Interviewer: Which surface of this phage protein does the binder cover?

Designer: It lies across a face made of beta strands and the loops beside them. Every structure here is computed, and every statement about binding is a prediction from a modelled interface, not a measurement.

Interviewer: The target sequence is: MDEMLVYNKSFYPNDIFPRLDFSKIKKQLKLIDNDLSDFGSICIIEKEHYTISVNSIGEINVYYDLEYENKVYRIVYEIEKLFKSQVGRFSISTYRN

The starting minibinder, 82 residues long, is: MSRFLREVIDLARDYGVVVYDDDSVEVVKNVSDKQFIELLVKIVRMITEYVMEPGYDEESLRRGKNIYRSILNYFRVNLMRR

Predicted complex (target, then binder):
Amino acid sequence: MDEMLVYNKSFYPNDIFPRLDFSKIKKQLKLIDNDLSDFGSICIIEKEHYTISVNSIGEINVYYDLEYENKVYRIVYEIEKLFKSQVGRFSISTYRN
Amino acid sequence: MSRFLREVIDLARDYGVVVYDDDSVEVVKNVSDKQFIELLVKIVRMITEYVMEPGYDEESLRRGKNIYRSILNYFRVNLMRR
């Protein structure tokens, strides 16, 4: 069995912004995934084929098997909307490695 | 090197995480899941406070985030093995 490829990417804000109301973000994140782990300023969604970490400065870190890339990117898009709803302007860069 | 970046690197070392010049990390002792999370949370707090400072150094901020990602990646491997 070929080992499933695991990709990692980070999505982070391009803009400098004030401290977010992360408590509100976390409530909204729980609507996306009710079983997330809440560590205060960091939340982790752990699934068999992907992991998504979100933190209070708007960084989204993803680790996923390639075949789940479209699903992961759709989830990231919904998470970006949560941050954008608070700051109005929110642009993201992708970091590889 | 900025005081912020020195403090992030020193904090990681206190937890048993050595940071190299390319922001990669080496974990040099057994570090529990709780300790990894505590370290990551503290780094997020330090970054949050740093970006609010007028005249913060963009390169130092970028490196602080790189260090956070390196530590998170290491923790992710351990988390996935369970």
């Amino acid at each position: 069995m070929d080992e499933m490829l695991v990709y990692n990417k980070s999505f982070y804000p391009n803009d400098i912004f004030p401290r977010l109301d992360f408590s509100k973000i976390k409530k909204q994140l729980k609507l996306i995934d009710n079983d997330l782990s809440d560590f205060g300023s960091i939340c982790i969604i752990e699934k068999e084929h992907y992991t998504i970490s979100v933190n209070s400065i708007g960084e989204i870190n993803v680790y996923y098997d390639l075949e789940y890339e479209n699903k992961v990117y759709r989830i990231v898009y919904e998470i970006e909307k949560l941050f954008k709803s608070q700051v109005g302007r929110f642009s993201i860069s992708t970091y590889r490695n | 090197m900025s005081r912020f970046l020195r403090e992030v690197i020193d904090l990681a070392r206190d937890y048993g995480v050595v940071v190299y010049d390319d922001d990669s990390v080496e974990v040099v002792k057994n570090v529990s899941d709780k300790q990894f999370i505590e370290l990551l949370v503290k780094i997020v707090r330090m970054i949050t406070e740093y970006v609010m400072e007028p005249g913060y150094d963009e390169e130092s901020l970028r490196r602080g985030k790189n260090i956070y990602r390196s530590i998170l990646n290491y923790f992710r491997v351990n988390l996935m093995r369970r």

Each trial edits the baseline, meaning the best binder so far. What does p.Arg69Gln do?

Designer: Binder Arg69, in helix 3, rests against target Tyr12 and forms a salt bridge with target Glu59. The edit is predicted to diminish binding greatly, and no reliable bound arrangement emerges. Glutamine is shorter and uncharged, so losing the salt bridge is a plausible cause.

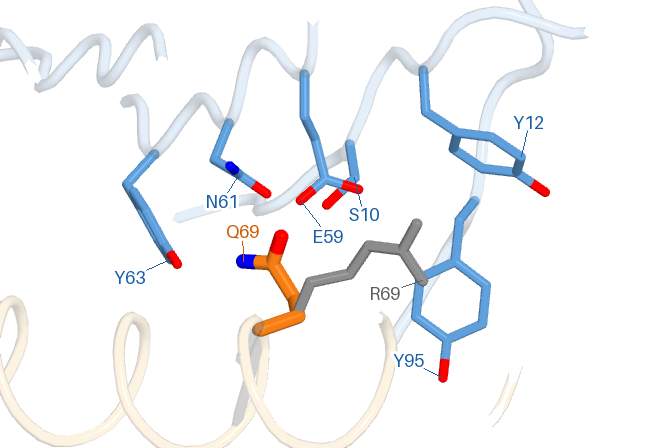
The p.Arg69Gln edit is overlaid on the baseline pose, with the old side chain gray, the new one orange, and target residues, including Tyr12 and Glu59, blue. Dashes in these pictures mark polar contacts in a single prediction; the text follows the consensus of the predictions, so the two can differ.

Interviewer: What about p.Tyr68Lys?

Designer: This helix 3 tyrosine touches target Ile42 and hydrogen-bonds to target Asn55. Replacing it is predicted to be strongly deleterious. The binder's placement becomes uncertain, perhaps because a flexible, charged chain cannot cover isoleucine as a ring does.

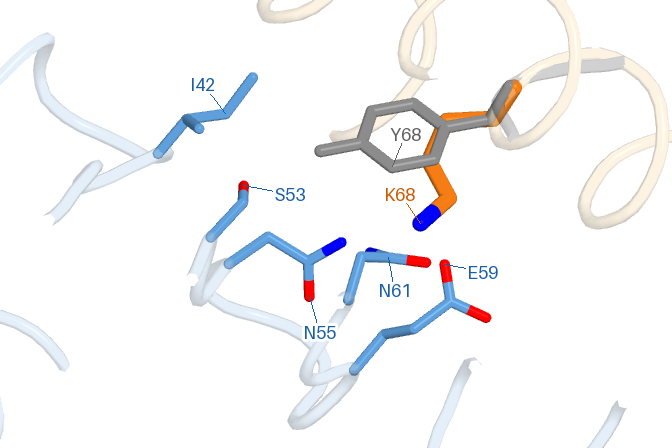
The p.Tyr68Lys edit is overlaid on the baseline pose near target Ile42 and Asn55.

Interviewer: And p.Ile47Lys with p.Arg69Lys?

Designer: Binder Ile47, in helix 2, meets target Ile57, while binder Arg69 pairs with target Glu59. Together the edits are predicted to diminish binding sharply, leaving no dependable complex. Position 69 stays positive, but lysine may fit there poorly, or a charge at 47 may spoil a hydrophobic contact.

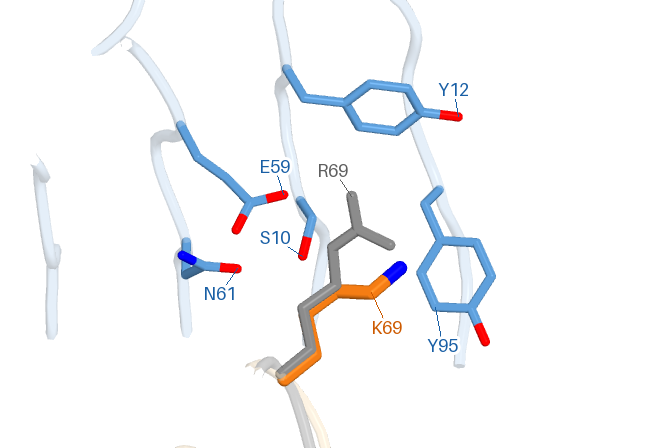
The p.Arg69Lys edit is overlaid on the baseline pose near target Tyr12 and Glu59.

Interviewer: How do p.Ile37Trp and p.Met52Lys fare?

Designer: These helix 2 residues contact target Phe39 and Pro18, respectively. The pair is predicted to be highly deleterious, and the new contacts cannot be trusted. Either tryptophan's bulk or lysine's charge could disturb these nonpolar spots.

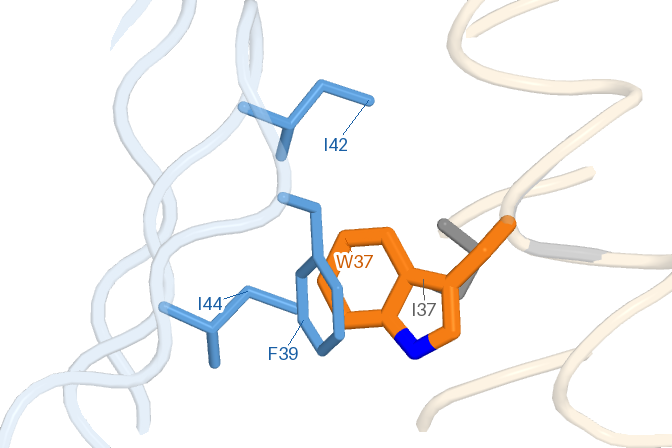
The p.Ile37Trp edit is overlaid on the baseline pose near target Phe39, Ile42 and Ile44.

Interviewer: What happens with p.Leu40Phe and p.Tyr56Thr?

Designer: Binder Leu40, in helix 2, grazes target Ile42, and binder Tyr56, in a loop, lies against target Ile16. This trial is predicted to diminish binding greatly, with no well-defined docking. Crowding at 40 or loss of the ring at 56 might be responsible.

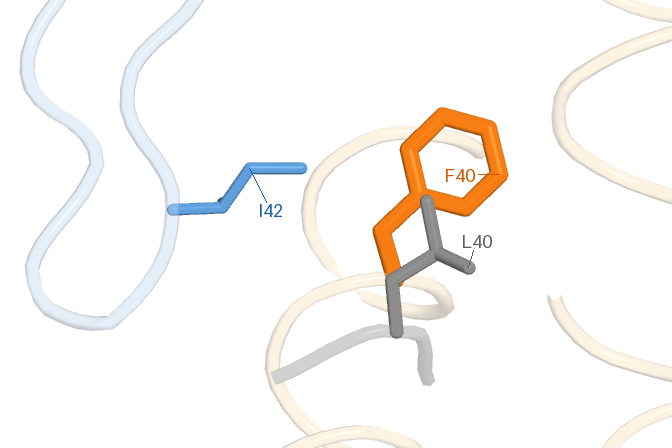
The p.Leu40Phe edit is shown with target Ile42.

Interviewer: And p.Asn73Asp with p.Phe75Tyr?

Designer: Both sit in helix 3 and make only slight contact, Asn73 with target Asn8 and Tyr63, Phe75 with target Ile44. The combination is predicted to be strongly deleterious. No clear binding mode remains, and such light contacts do not explain so large an effect.

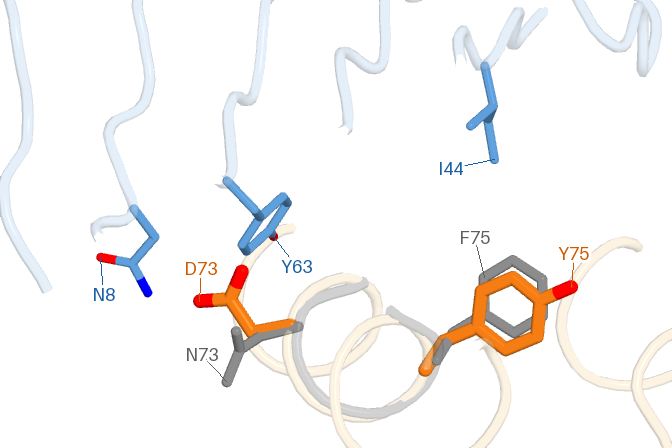
The p.Asn73Asp and p.Phe75Tyr edits are overlaid on the baseline pose near target Asn8, Ile44 and Tyr63.

Interviewer: What about p.Arg45Asp with p.Leu79Ser?

Designer: Binder Arg45, in helix 2, has no consistent target partner, while binder Leu79, in helix 3, touches target Glu46. The pair is predicted to boost binding and becomes the baseline. Asp45 hydrogen-bonds to target Ser41, whereas Ser79 makes no lasting contact. Binder Val44 also gains contact with that target serine, and binder Asn73 hydrogen-bonds to target Asn8 and Tyr63. These polar links may explain the gain, though neither edit is isolated.

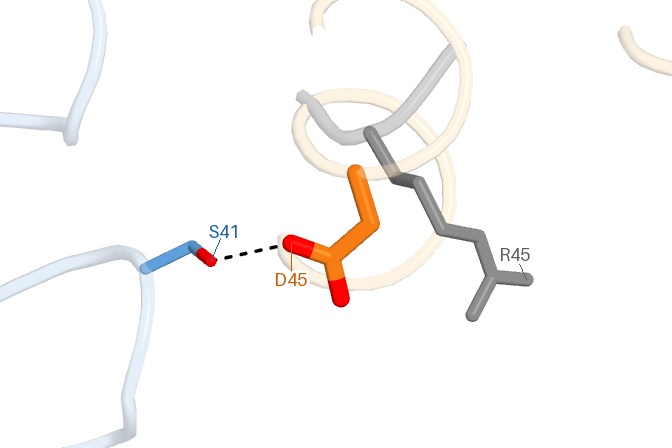
The p.Arg45Asp edit is shown with target Ser41.

Interviewer: What follows from p.Val44Glu and p.Arg62Glu?

Designer: Binder Val44, in helix 2, nestles among target Ser41, Ile42 and Asn55; binder Arg62, in helix 3, has no regular partner. The edits are predicted to diminish binding severely, and the complex is poorly defined. Burying a carboxylate at 44 could be costly, but position 62 may contribute.

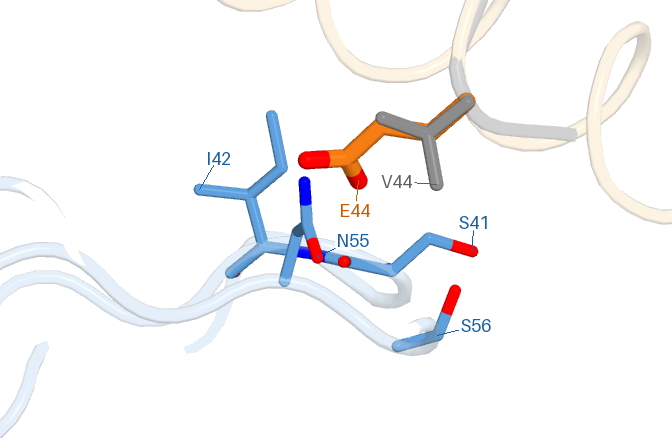
The p.Val44Glu edit is overlaid on the baseline pose near target Ser41, Ile42 and Asn55.

Interviewer: And p.Leu72Tyr?

Designer: This helix 3 leucine contacts target Asn61. The edit is predicted to be neutral, so leucine stays. Tyrosine reaches target Ser53 and Tyr63 as well, suggesting there is room for a ring but little reward for it.

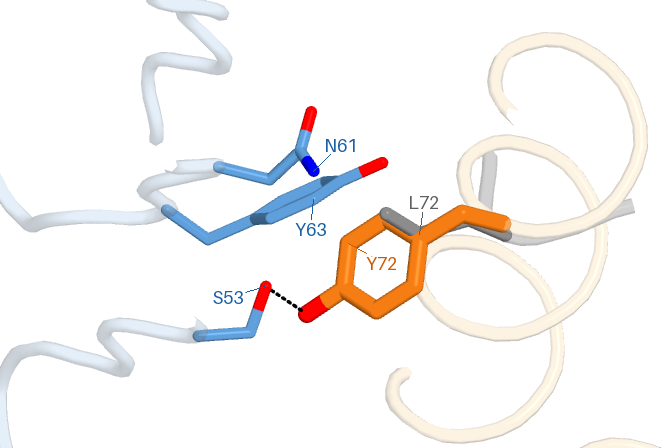
The p.Leu72Tyr edit is shown with target Ser53, Asn61 and Tyr63.

Interviewer: How about p.Tyr20Phe with p.Arg76Leu?

Designer: Binder Tyr20, in strand 1, makes no sustained target contact. Binder Arg76, in helix 3, touches target Thr51 and Tyr63 and hydrogen-bonds to the threonine. The pair is predicted to be neutral and is not kept. Phe20 remains unengaged, Leu76 retains target Tyr63, and binder Val77 gains contact with that ring while binder Asn73 loses its hydrogen bond to it. Gains and losses may cancel.

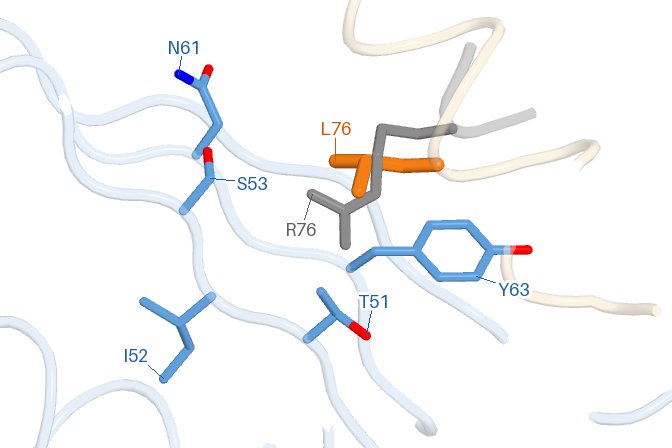
The p.Arg76Leu edit is shown with target Thr51 and Tyr63.

Interviewer: What does p.Asp45Lys do?

Designer: The aspartate hydrogen-bonds to target Ser41. Reversing its charge is predicted to be strongly deleterious. Lysine only brushes the serine, although binder Leu72 gains contact with target Tyr63. The site seems to prefer a hydrogen-bond acceptor, which neither lysine nor the original arginine supplies.

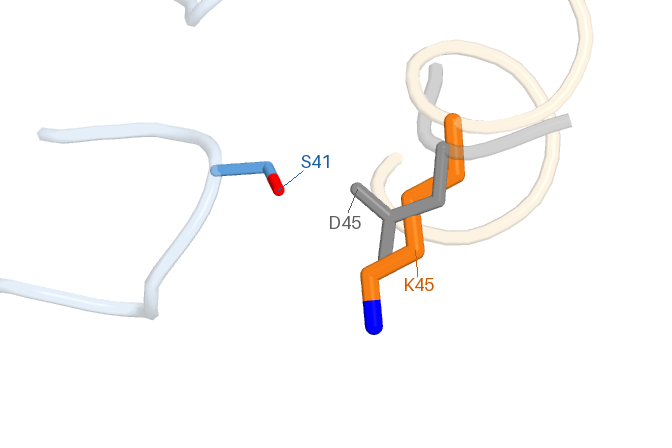
The p.Asp45Lys edit is shown with target Ser41.

Interviewer: And p.Arg69His?

Designer: Binder Arg69 touches target Tyr12 and pairs with target Glu59, but also lies near the like charge of target Arg96. Histidine is predicted to diminish binding. It keeps the tyrosine contact and hydrogen-bonds to the glutamate, while binder Asn73 loses its bond to target Tyr63. As with glutamine, a largely neutral side chain probably cannot replace the salt bridge.

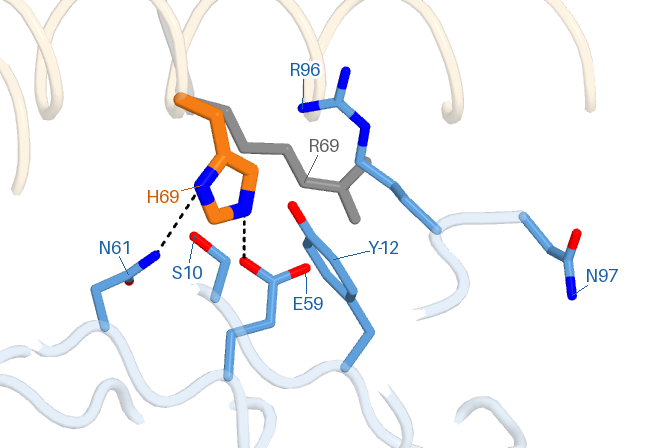
The p.Arg69His edit is shown with target Tyr12, Glu59 and Arg96.

Interviewer: What about p.Val41Glu?

Designer: This helix 2 valine sits against target Phe39 and Ile42. The edit is predicted to diminish binding greatly. Glutamate instead touches target Ser41 and hydrogen-bonds to its backbone, apparently a poor exchange for the hydrophobic contacts.

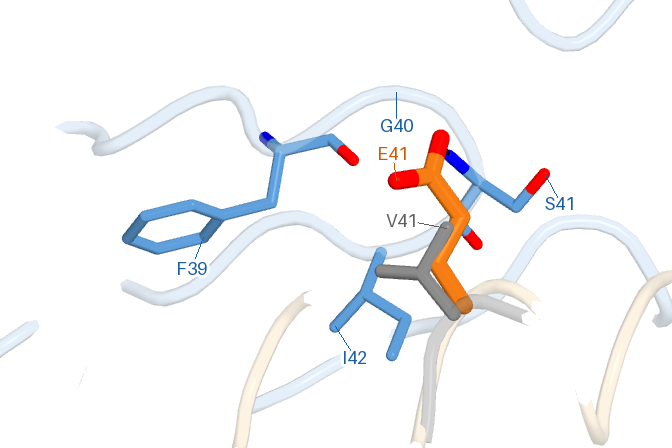
The p.Val41Glu edit is shown with target Phe39, Ser41 and Ile42.

Interviewer: And p.Val41Phe?

Designer: Again the valine starts against target Phe39 and Ile42. Phenylalanine is predicted to be highly deleterious, with no credible placement of the binder. Taken with glutamate, this suggests the position needs something both small and nonpolar.

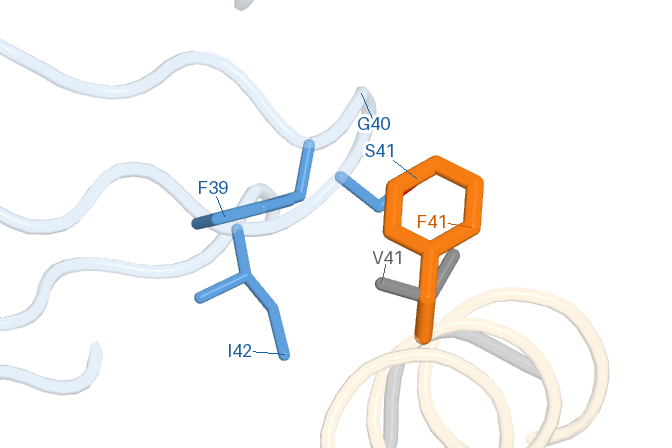
The p.Val41Phe edit is overlaid on the baseline pose near target Phe39 and Ile42.

Interviewer: How does p.Tyr68Lys fare alongside p.Met80Leu?

Designer: Binder Tyr68 engages target Ile42 and Asn55, and binder Met80, also in helix 3, touches target Val6 and Tyr63. The pair is predicted to diminish binding sharply. Lys68 forms a salt bridge with target Glu59, and Leu80 shifts to target Thr51. Binder Arg69 gains target Tyr95, while binder Asn73 loses its bond to target Tyr63. Since p.Tyr68Lys alone has a similar outcome in the starting design, the missing ring probably matters.

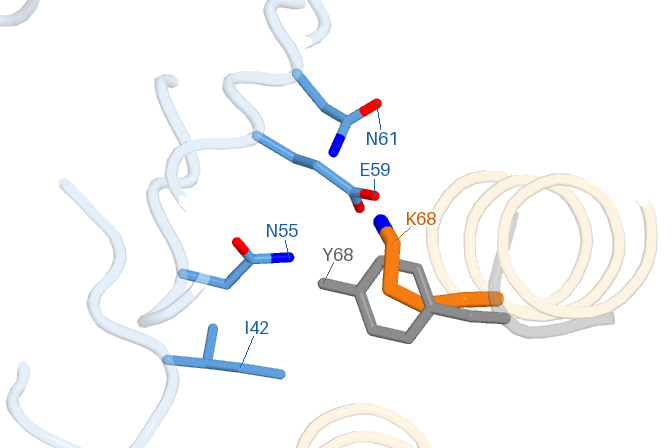
The p.Tyr68Lys edit is shown with target Ile42, Asn55 and Glu59.

Interviewer: What happens with p.Val51Gly?

Designer: This helix 2 valine touches target Ile16. The edit is predicted to be beneficial and joins the baseline. Glycine only skims target Phe17, but binder Met52 moves from target Pro18 to Phe17, and binder Tyr56 and Glu58 gain contact with target Ile16. Removing the side chain may let its neighbours settle around this target loop.

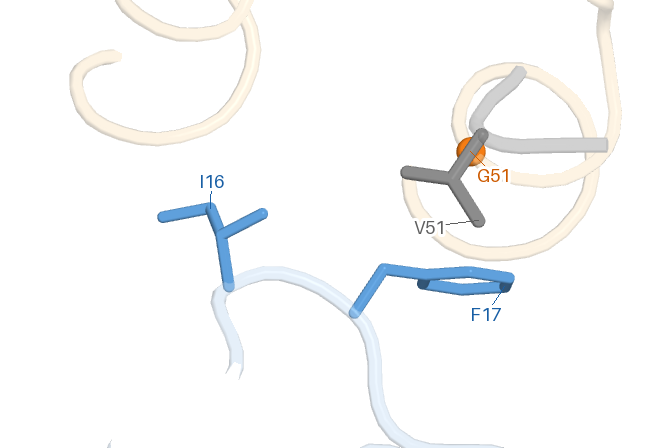
The p.Val51Gly edit is shown with target Ile16 and Phe17.

Interviewer: And p.Lys65Arg?

Designer: This helix 3 lysine lies against target Ile16 and Ile57 and hydrogen-bonds to the former's backbone. The swap is predicted to be neutral, so lysine stays. Arginine reproduces those contacts, though binder Asn73 loses its bond to target Tyr63. Either long hydrogen-bond donor seems to serve.

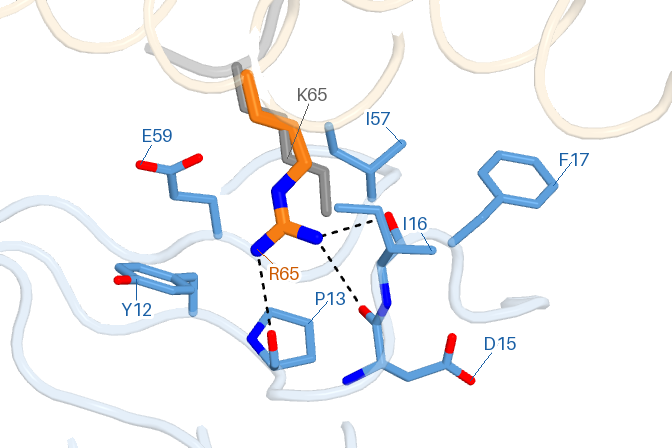
The p.Lys65Arg edit is shown with target Ile16 and Ile57.

Interviewer: What about p.Arg76Ile with p.Ser79Leu?

Designer: Binder Arg76 rests on target Thr51 and Tyr63, while binder Ser79 has no stable partner. Together the edits are predicted to boost binding, and both are carried forward. Ile76 keeps the same partners, and the restored Leu79 grazes target Glu46. Binder Asn73 now leans on target Tyr63, and binder Arg81 forms a salt bridge with target Glu3, though binder Val44 loses target Asn55. This end of helix 3 may seat better, but neither edit can take sole credit.

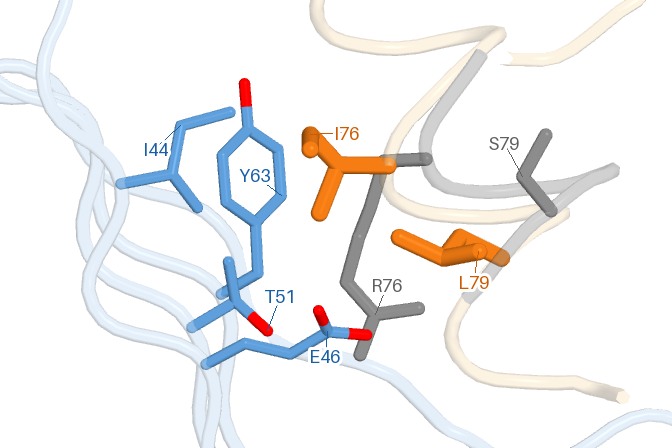
The p.Arg76Ile and p.Ser79Leu edits are shown with target Glu46, Thr51 and Tyr63.

Interviewer: And p.Arg62Glu with p.Met80Arg?

Designer: Binder Arg62 now touches target Ile16, and binder Met80 lies among target Met4, Val6, Tyr50 and Tyr63. The trial is predicted to be neutral, leaving the baseline unchanged. Glu62 loses contact, while Arg80 touches target Tyr50 and hydrogen-bonds to target Thr51 and the backbone of target Lys47, Glu48 and Tyr50. Contacts along binder helix 2 also shuffle. New polar bonds may roughly offset the lost packing.

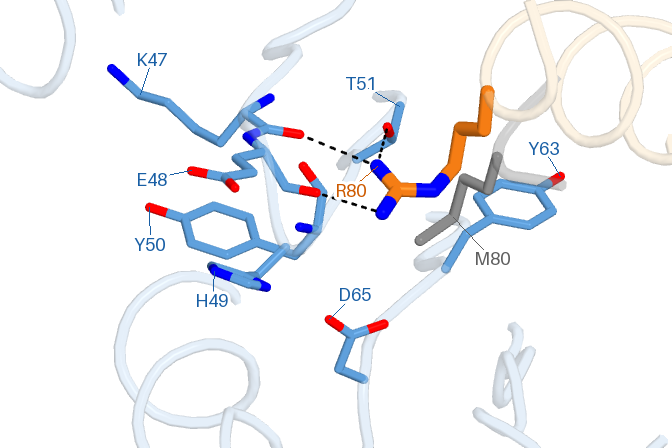
The p.Met80Arg edit is shown with target Lys47, Glu48, Tyr50 and Thr51.

Interviewer: Which design ranks highest overall?

Designer: The one carrying p.Arg45Asp, p.Val51Gly and p.Arg76Ile, with position 79 back at leucine. That combination is predicted to boost binding greatly over the start, and its interface is modelled with confidence.

Its sequence is: MSRFLREVIDLARDYGVVVYDDDSVEVVKNVSDKQFIELLVKIVDMITEYGMEPGYDEESLRRGKNIYRSILNYFIVNLMRR

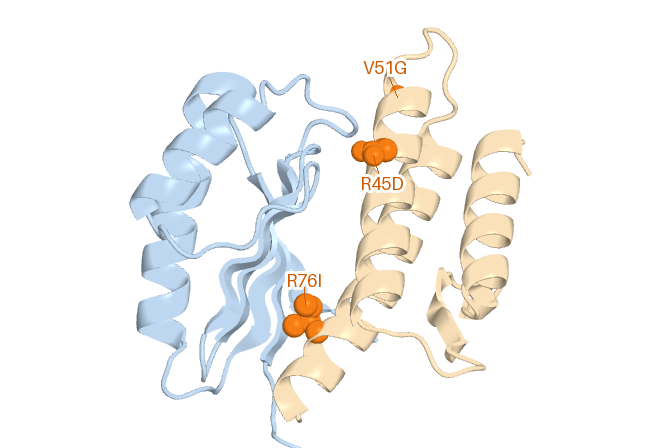
The whole final complex is shown with the target pale blue, the binder pale orange, and side chains that differ from the start as orange spheres.

Interviewer: So what does this target want from a binder?

Designer: Along binder helix 2, the predictions favor compact nonpolar residues at 41 and 44 against target Ile42, flanked by Ile37 and Ile47, with an acceptor such as aspartate at 45 for target Ser41. They favor glycine at 51, with nearby side chains covering target Ile16 and Phe17.

Along binder helix 3, they favor lysine or arginine at 65, tyrosine at 68 over target Ile42, and arginine at 69 for target Glu59. Binder Leu72, Asn73, Ile76, Val77 and Met80 give target Tyr63 a mostly nonpolar surround, with some latitude at 72, 76 and 80.

They disfavor glutamate or a bulky ring at binder position 41, lysine at 45 or 68, and giving up the salt bridge at 69. Charges at 44, 47, 52 and 73 also look risky, although that evidence comes only from paired edits.